# Side-chain replacements in a nanobody against a CdiI immunity protein

The target is a CdiI immunity protein domain-containing protein from Burkholderiaceae.

Target sequence: MHPNESALNSPSEKEAGLNSDNLPWIHSFETYVDFISYVLLSAPDDFPYEDFLRDDQQMNLDKAFDELRNGLVFVETRVKGAEILSRLKSLLDDSFLAYQEGNESTAAHLLQDFEAAVLRASR

Starting nanobody, numbered sequentially along the chain: QVQLVETGGGLVQAGGSLRLSCAASGRLSYLRLVAWFRQAPGTEREFVALIDRDGSTEYADSVKGRFVISRDNDKNMAYLQMNSLKSEDTAIYYCGARVIPIYIDLGSPKAYSYWGQGTQVTVSS

Backbone model:
Amino acid sequence: MHPNESALNSPSEKEAGLNSDNLPWIHSFETYVDFISYVLLSAPDDFPYEDFLRDDQQMNLDKAFDELRNGLVFVETRVKGAEILSRLKSLLDDSFLAYQEGNESTAAHLLQDFEAAVLRASR
Amino acid sequence: QVQLVETGGGLVQAGGSLRLSCAASGRLSYLRLVAWFRQAPGTEREFVALIDRDGSTEYADSVKGRFVISRDNDKNMAYLQMNSLKSEDTAIYYCGARVIPIYIDLGSPKAYSYWGQGTQVTVSS
């Protein structure tokens, strides 16, 4: 499976006036895995400013975890059984809560456990 | 927290070569794209080259055949080998990176979320 063509866009694929509503953060299993790494690097409050987005479109902790939850559709086809999927959802919820509570080390470890579980399921 | 640091800039004679390095503080394998841009005084940042995690590359027409971008994920380094340097190559060179794919022109500086502070390259005639 090839990565999304957007990662290799040529100048001819320029999109004037794009906003976050038109830009899929996650559109495949591979980009989901990339997004996990992005959250690990950025949470809770070090998400990079994106020059092409308005201020109200910038990524933050809440939006990032919304993307992780919604993006589970790309993982579900690779997991065997509801038990694994339930664990994945629990790891996300627990990580998010820990970030909100200021327990950054705990939150990051839970998200790393989540990443490992997702990668194991990619077989 | 991604930090990028460029090194290897300096003064070089026209026709000479120079190799720039970009050190990443985190795992370089997390960075989907690494790119070099350059900026001469009074101009906008100009795309030079990019390399995807899978090794795919793209070059600006003005440097194609003279410059080679590479990355070594194990060493958390990306490189720009610059050969046959011309006075027009004089600029501050910046390493930029992007973690997640996004639909936007990758030749635009706006496509890159992290930047180093730059390294000066001066090509004397």

Every structure and binding outcome described here is computed, and none is measured.

## R32H/I100F

In the starting nanobody, which serves as the first reference, R32 of CDR1 forms salt bridges with target E30 and D34. I100 of CDR3 rests against target W25, D34, F35 and Y38.

The R32H/I100F variant is predicted to bind more weakly than the reference and is set aside. No reliable bound arrangement emerges. A shorter, mostly neutral histidine may forfeit the salt bridges, and phenylalanine may crowd its site, but their effects cannot be separated.

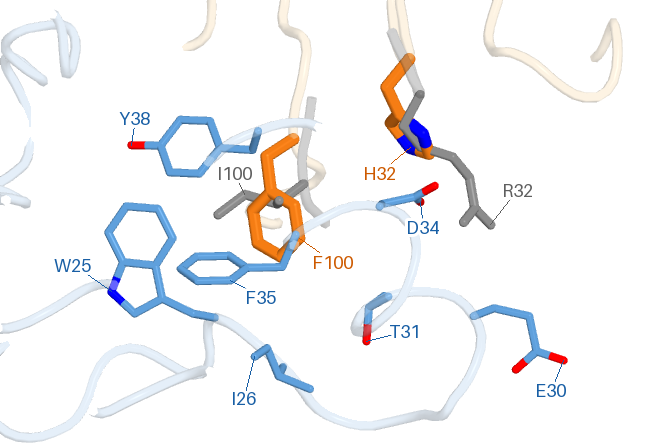
R32H/I100F near target W25, E30, D34, F35 and Y38, with old side chains in gray, new ones in orange and target residues in blue. Throughout, dashed lines are the polar contacts of just the one model drawn; the text counts only contacts that most of the models share.

## V99A/I104V

Both replacements trim hydrophobic side chains in CDR3. Binder V99 lies against target Y38, and binder I104 against target F52.

Predicted binding improves, and this design becomes the reference. A99 still meets Y38, while V104 only grazes target E15. The nanobody shifts, and its K110 leaves target D51. Smaller side chains may let the loop settle more comfortably, although neither replacement can be credited alone.

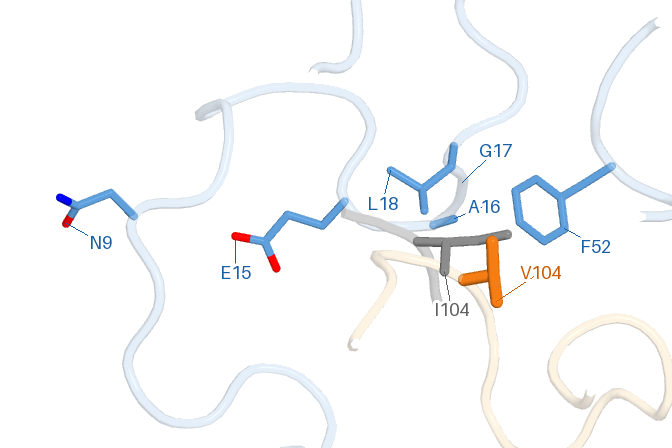
I104V with surrounding target residues, including E15, A16 and F52.

## R98V

In the new reference, R98 of CDR3 forms a salt bridge with target E50 and leans on target F52. Valine has neither its charge nor its reach.

R98V greatly strengthens predicted binding and is carried forward. V98 has no lasting contact with the target, but the nanobody repositions and its I102 gains target P24. The contacts do not fully explain so large a gain. Possibly the long arginine holds CDR3 in a less favorable position, at a cost that its salt bridge does not repay.

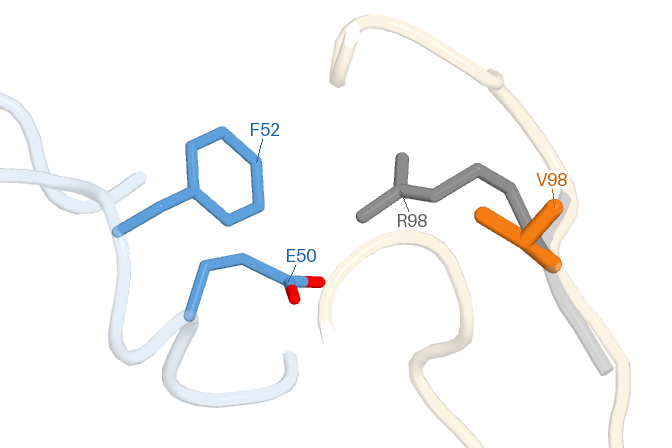
R98V beside target E50 and F52.

## Y103V/Y112K

This design replaces two CDR3 tyrosines. Y103 sits against target F52, whereas Y112 only brushes target E50.

The variant is predicted to be a far weaker binder than the reference and is dropped. The nanobody adopts a different orientation, in which neither V103 nor K112 steadily engages the target. The lysine thus forms no lasting pair with E50. Losing the contact with F52 is a plausible cause, but the replacement at 112 may contribute.

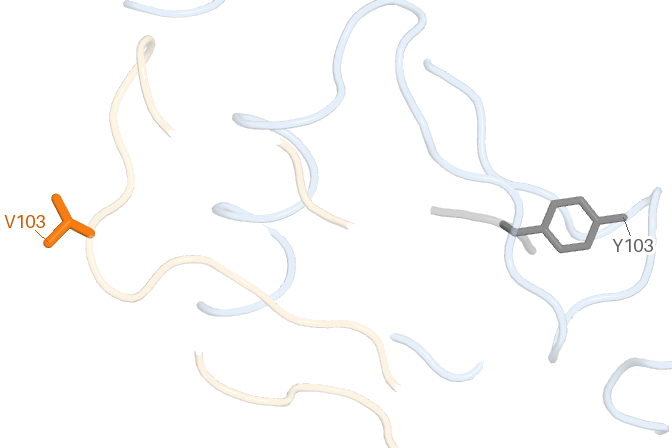
Y103V, with the old binder superimposed on the new pose and no target residue near enough to draw.

## Y103G

Here binder Y103 changes alone, giving up the entire side chain that meets target F52.

Computed binding falls far below that of the reference, so tyrosine stays. The nanobody shifts, and G103 makes no persistent contact. This single replacement shows that position 103 matters in the model, probably through its packing with F52, although glycine may also make the loop too flexible.

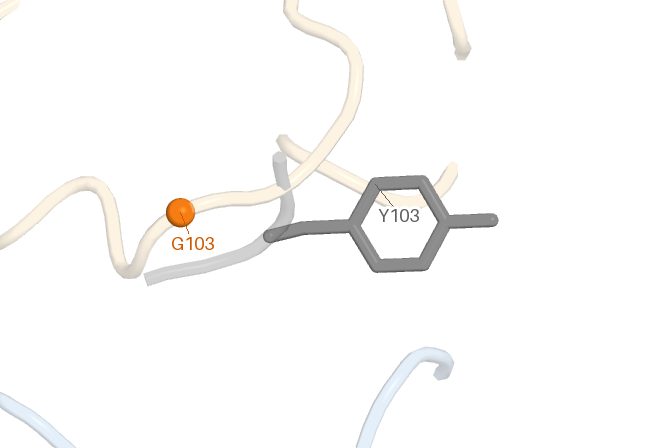
Y103G, with the old binder overlaid on the new pose and no target residue within drawing range.

## S113N

S113 of CDR3 touches target P48 and hydrogen-bonds to target E50. Asparagine is also polar, but larger.

S113N weakens predicted binding and is not kept. N113 preserves both interactions, yet the nanobody moves, separating binder I102 from target P24 and binder Y114 from P48. The larger side chain appears to maintain its own contacts at the expense of others.

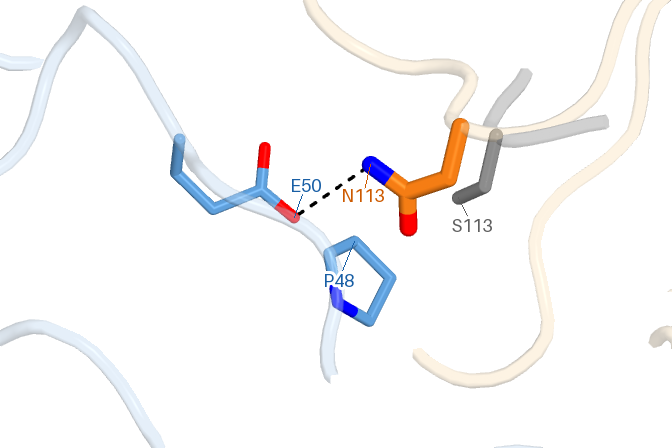
S113N next to target P48 and E50.

## S113K/Y114Q

Binder S113 and Y114 both lie against P48 in a target loop, and the serine also bonds to target E50.

The S113K/Y114Q variant is expected to bind far more weakly, and the reference stands. K113 touches P48 and forms a salt bridge with E50, which binder I102 also reaches as the nanobody shifts. Q114, however, has no stable partner. The new charge pair apparently cannot offset the lost tyrosine packing, the added length at 113, or both.

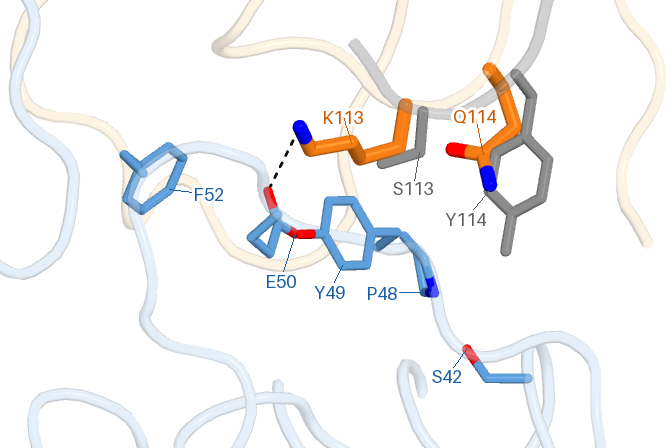
S113K/Y114Q among target S42, P48, Y49, E50 and F52.

## Y103S

The aromatic side chain of binder Y103, which contacts target F52, gives way to a small polar one.

The prediction is weaker binding than the reference, and the design is discarded. S103 still touches F52. In the shifted complex, binder K110 gains target D51 while binder Y30 loses target L40. The penalty is smaller than with glycine, which suggests that serine preserves part of what the broad tyrosine ring provides.

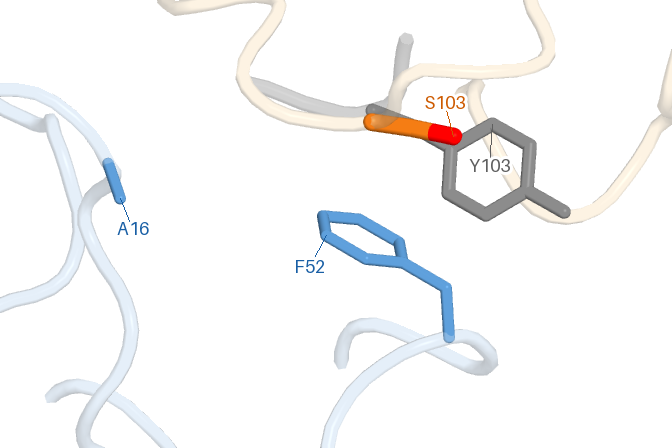
Y103S with target A16 and F52.

## S113Y

Tyrosine retains a hydroxyl at binder position 113, where serine meets target P48 and bonds to target E50, but carries it on a bulky ring.

S113Y sharply weakens modelled binding, so serine remains. Y113 contacts P48 without the hydrogen bond to E50, and as the nanobody moves, its Y114 loses P48. The ring probably puts the hydroxyl out of position and displaces the neighboring tyrosine.

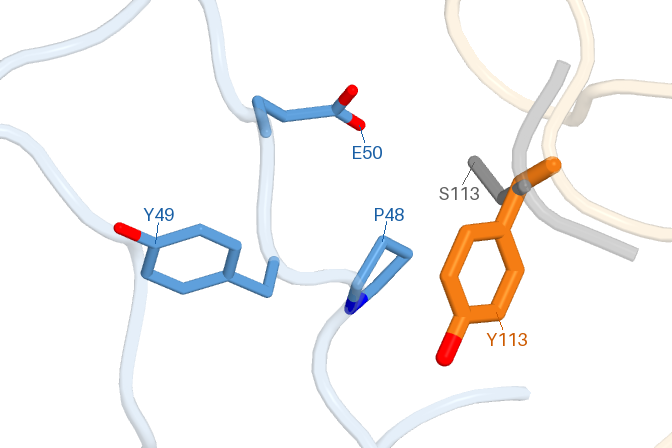
S113Y alongside target P48, Y49 and E50.

## Y103F/Y114N

Binder Y103, against target F52, loses only its hydroxyl. Binder Y114, against target P48, exchanges its ring for a short amide.

This variant is a weaker predicted binder than the reference and is not adopted. F103 keeps F52, but N114 makes no sustained contact, and binder S113 loses its hydrogen bond to target E50. Framework Q1 gains hydrogen bonds to target S42 and D46, along with contact to P48. The disturbance around 114 is the likelier cause, though neither replacement is tested alone.

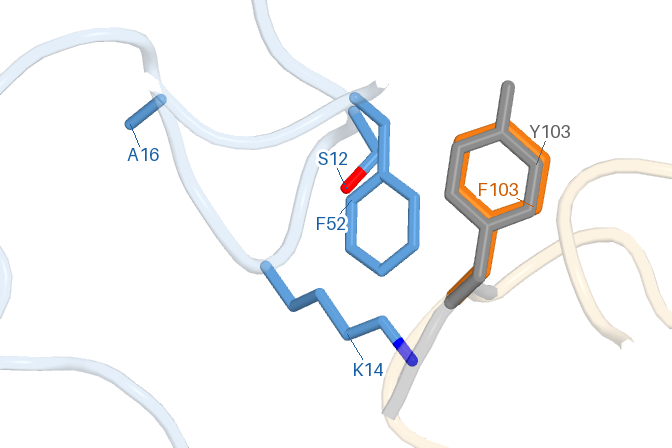
Y103F near target S12, K14, A16 and F52.

## Y30F

Y30 of CDR1 lies along a target helix, touching S37, L40 and L41. Phenylalanine keeps the ring without the hydroxyl.

Predicted binding is essentially unchanged, and the reference retains Y30. F30 stays against S37 and L41 but no longer meets L40. Neither the hydroxyl nor that contact seems to contribute much here.

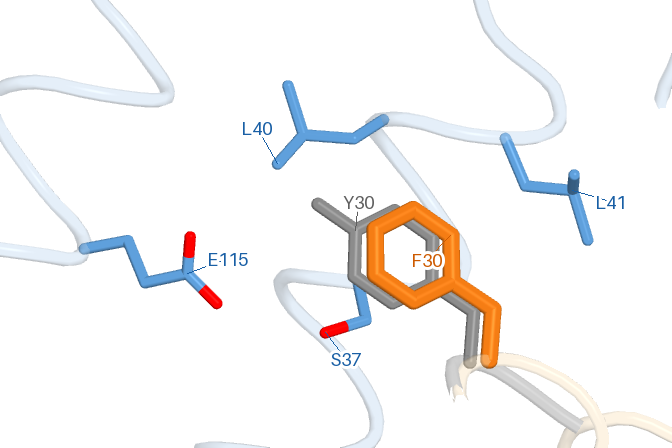
Y30F with target S37, L40, L41 and E115.

## Y103M/S113H

A flexible methionine replaces binder Y103 at target F52, and histidine replaces binder S113 at target P48 and E50.

Y103M/S113H weakens computed binding and is set aside. M103 finds no steady partner, while H113 touches both P48 and E50 and keeps the hydrogen bond. The nanobody shifts: its Y114 trades P48 for target L41, its Y30 bonds to target E115, and its I102 reaches E50. These gains apparently fail to make up for the original packing of the two CDR3 tyrosines.

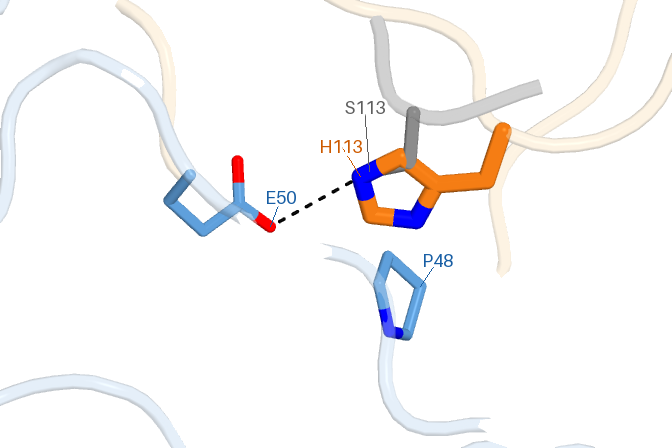
S113H beside target P48 and E50.

## L31Y/I102V

L31 of CDR1 only skims target L41. I102 of CDR3 nestles among the hydrophobic target residues P24, W25, F52 and L53.

The L31Y/I102V variant is predicted to bind much more weakly than the reference and is dropped. The complex shifts, Y31 settles against L41, and binder Y114 gains a hydrogen bond to target S42. V102 keeps W25 and F52 but loses P24 and L53. Valine may be too short to fill this patch, although the added bulk at 31 could also be responsible.

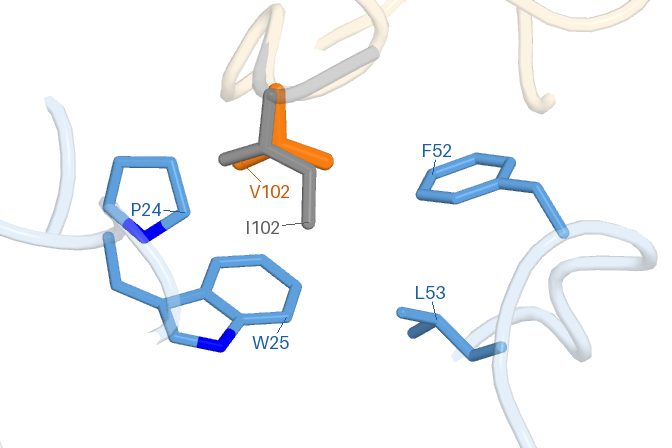
I102V among target P24, W25, F52 and L53.

## I100P/V104I

Proline replaces binder I100, which contacts target W25, D34, F35 and Y38. Binder V104, in glancing contact with target E15 and A16, reverts to isoleucine.

Predicted binding drops steeply, and the reference is retained. The modelled complex is too uncertain for contacts to be assigned. Proline restricts the backbone and removes an amide hydrogen, so it may distort CDR3. Restoring the larger residue at 104 may add to the cost.

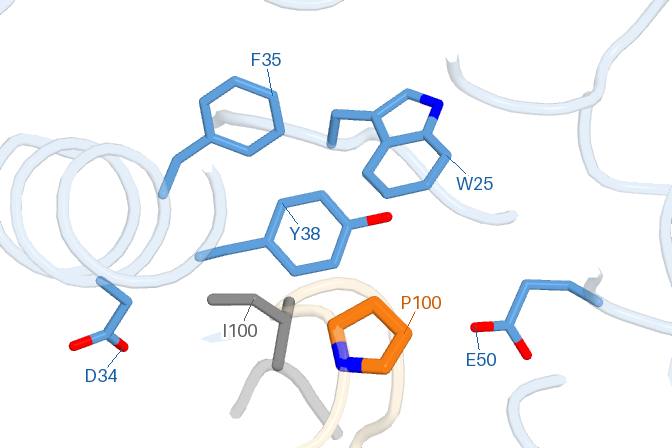
I100P with target W25, D34, F35, Y38 and E50.

## I102L/Y103W

Binder I102, touching target P24, W25, F52 and L53, becomes its isomer leucine. Its neighbor Y103, also on F52, takes a larger aromatic ring.

I102L/Y103W leaves predicted binding about the same, so the reference stays. L102 keeps all its partners except L53. W103 holds F52 and adds target A16 and L18, while binder L31 gains target L41. Preserving hydrophobic bulk and aromatic character seems to be tolerated, though a gain at one position could mask a loss at the other.

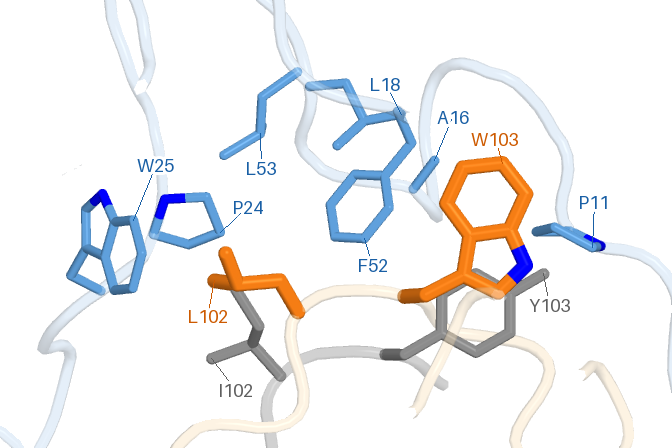
I102L/Y103W amid target residues including A16, L18, P24, W25, F52 and L53.

## R53K/I100V

R53 of CDR2 forms a salt bridge with target D34, and I100 of CDR3 sits against target W25, D34, F35 and Y38. Each replacement keeps the chemical character in a smaller side chain.

The R53K/I100V variant is a stronger predicted binder and becomes the reference. K53 maintains the salt bridge, V100 keeps the same partners, and binder K110 gains target F52. A subtly better fit is plausible, but the largely unchanged contacts do not reveal which replacement helps.

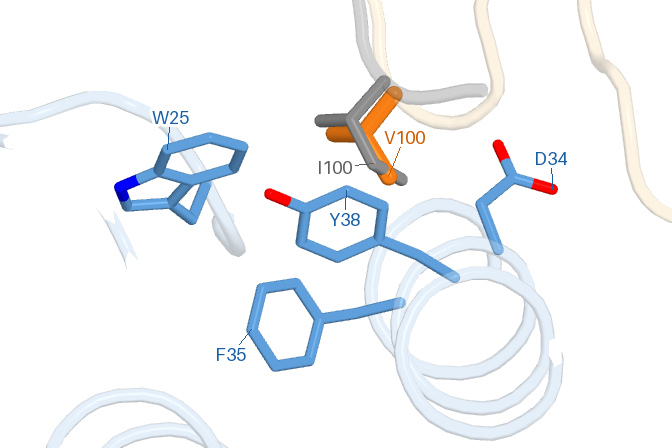
I100V against target W25, D34, F35 and Y38.

## R53K/R98V/V99A/I100V/I104V

The best design combines these five replacements. It is predicted to bind far more strongly than the starting nanobody, and its interface is modelled with confidence.

Final sequence: QVQLVETGGGLVQAGGSLRLSCAASGRLSYLRLVAWFRQAPGTEREFVALIDKDGSTEYADSVKGRFVISRDNDKNMAYLQMNSLKSEDTAIYYCGAVAVPIYVDLGSPKAYSYWGQGTQVTVSS

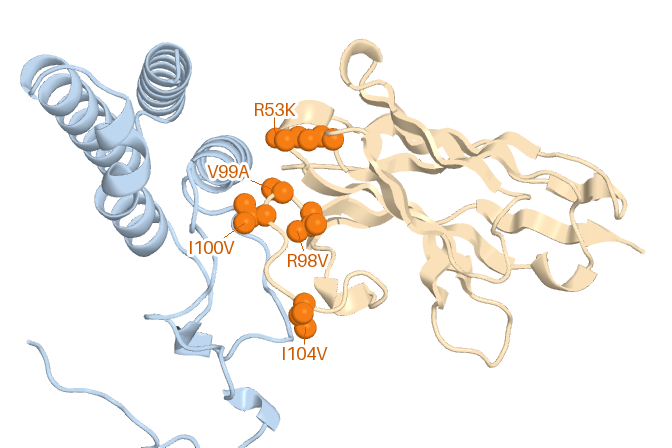
The whole final complex, with the target in pale blue, the binder in pale orange and side chains that differ from the start as orange spheres.

## What the predictions favor

On the target's helical surface, the favored design places positive charges at binder positions 32 and 53. Both pair with target D34, and R32 also pairs with E30. A compact branched side chain at binder 100 meets target W25, F35 and Y38, with A99 alongside. Either tyrosine or phenylalanine at binder 30 covers target S37 and L41.

Around target F52, the predictions favor isoleucine or perhaps leucine at binder 102, and an aromatic ring at 103. At target P48 and E50, they favor a small hydrogen-bonding serine at binder 113 beside tyrosine at 114. Every design that enlarges 113 loses the contact between 114 and P48 and is predicted to bind more weakly.

Small nonpolar residues are favored at binder 98, 99 and 104, with the clearest evidence for valine at 98. The changes to avoid are restoring arginine at 98, shrinking 103 and adding bulk at 113. Paired replacements also caution against histidine at 32, phenylalanine or proline at 100, valine at 102 and amides at 114. Against this target, a well-seated CDR3 appears to count for more than an extra salt bridge to E50.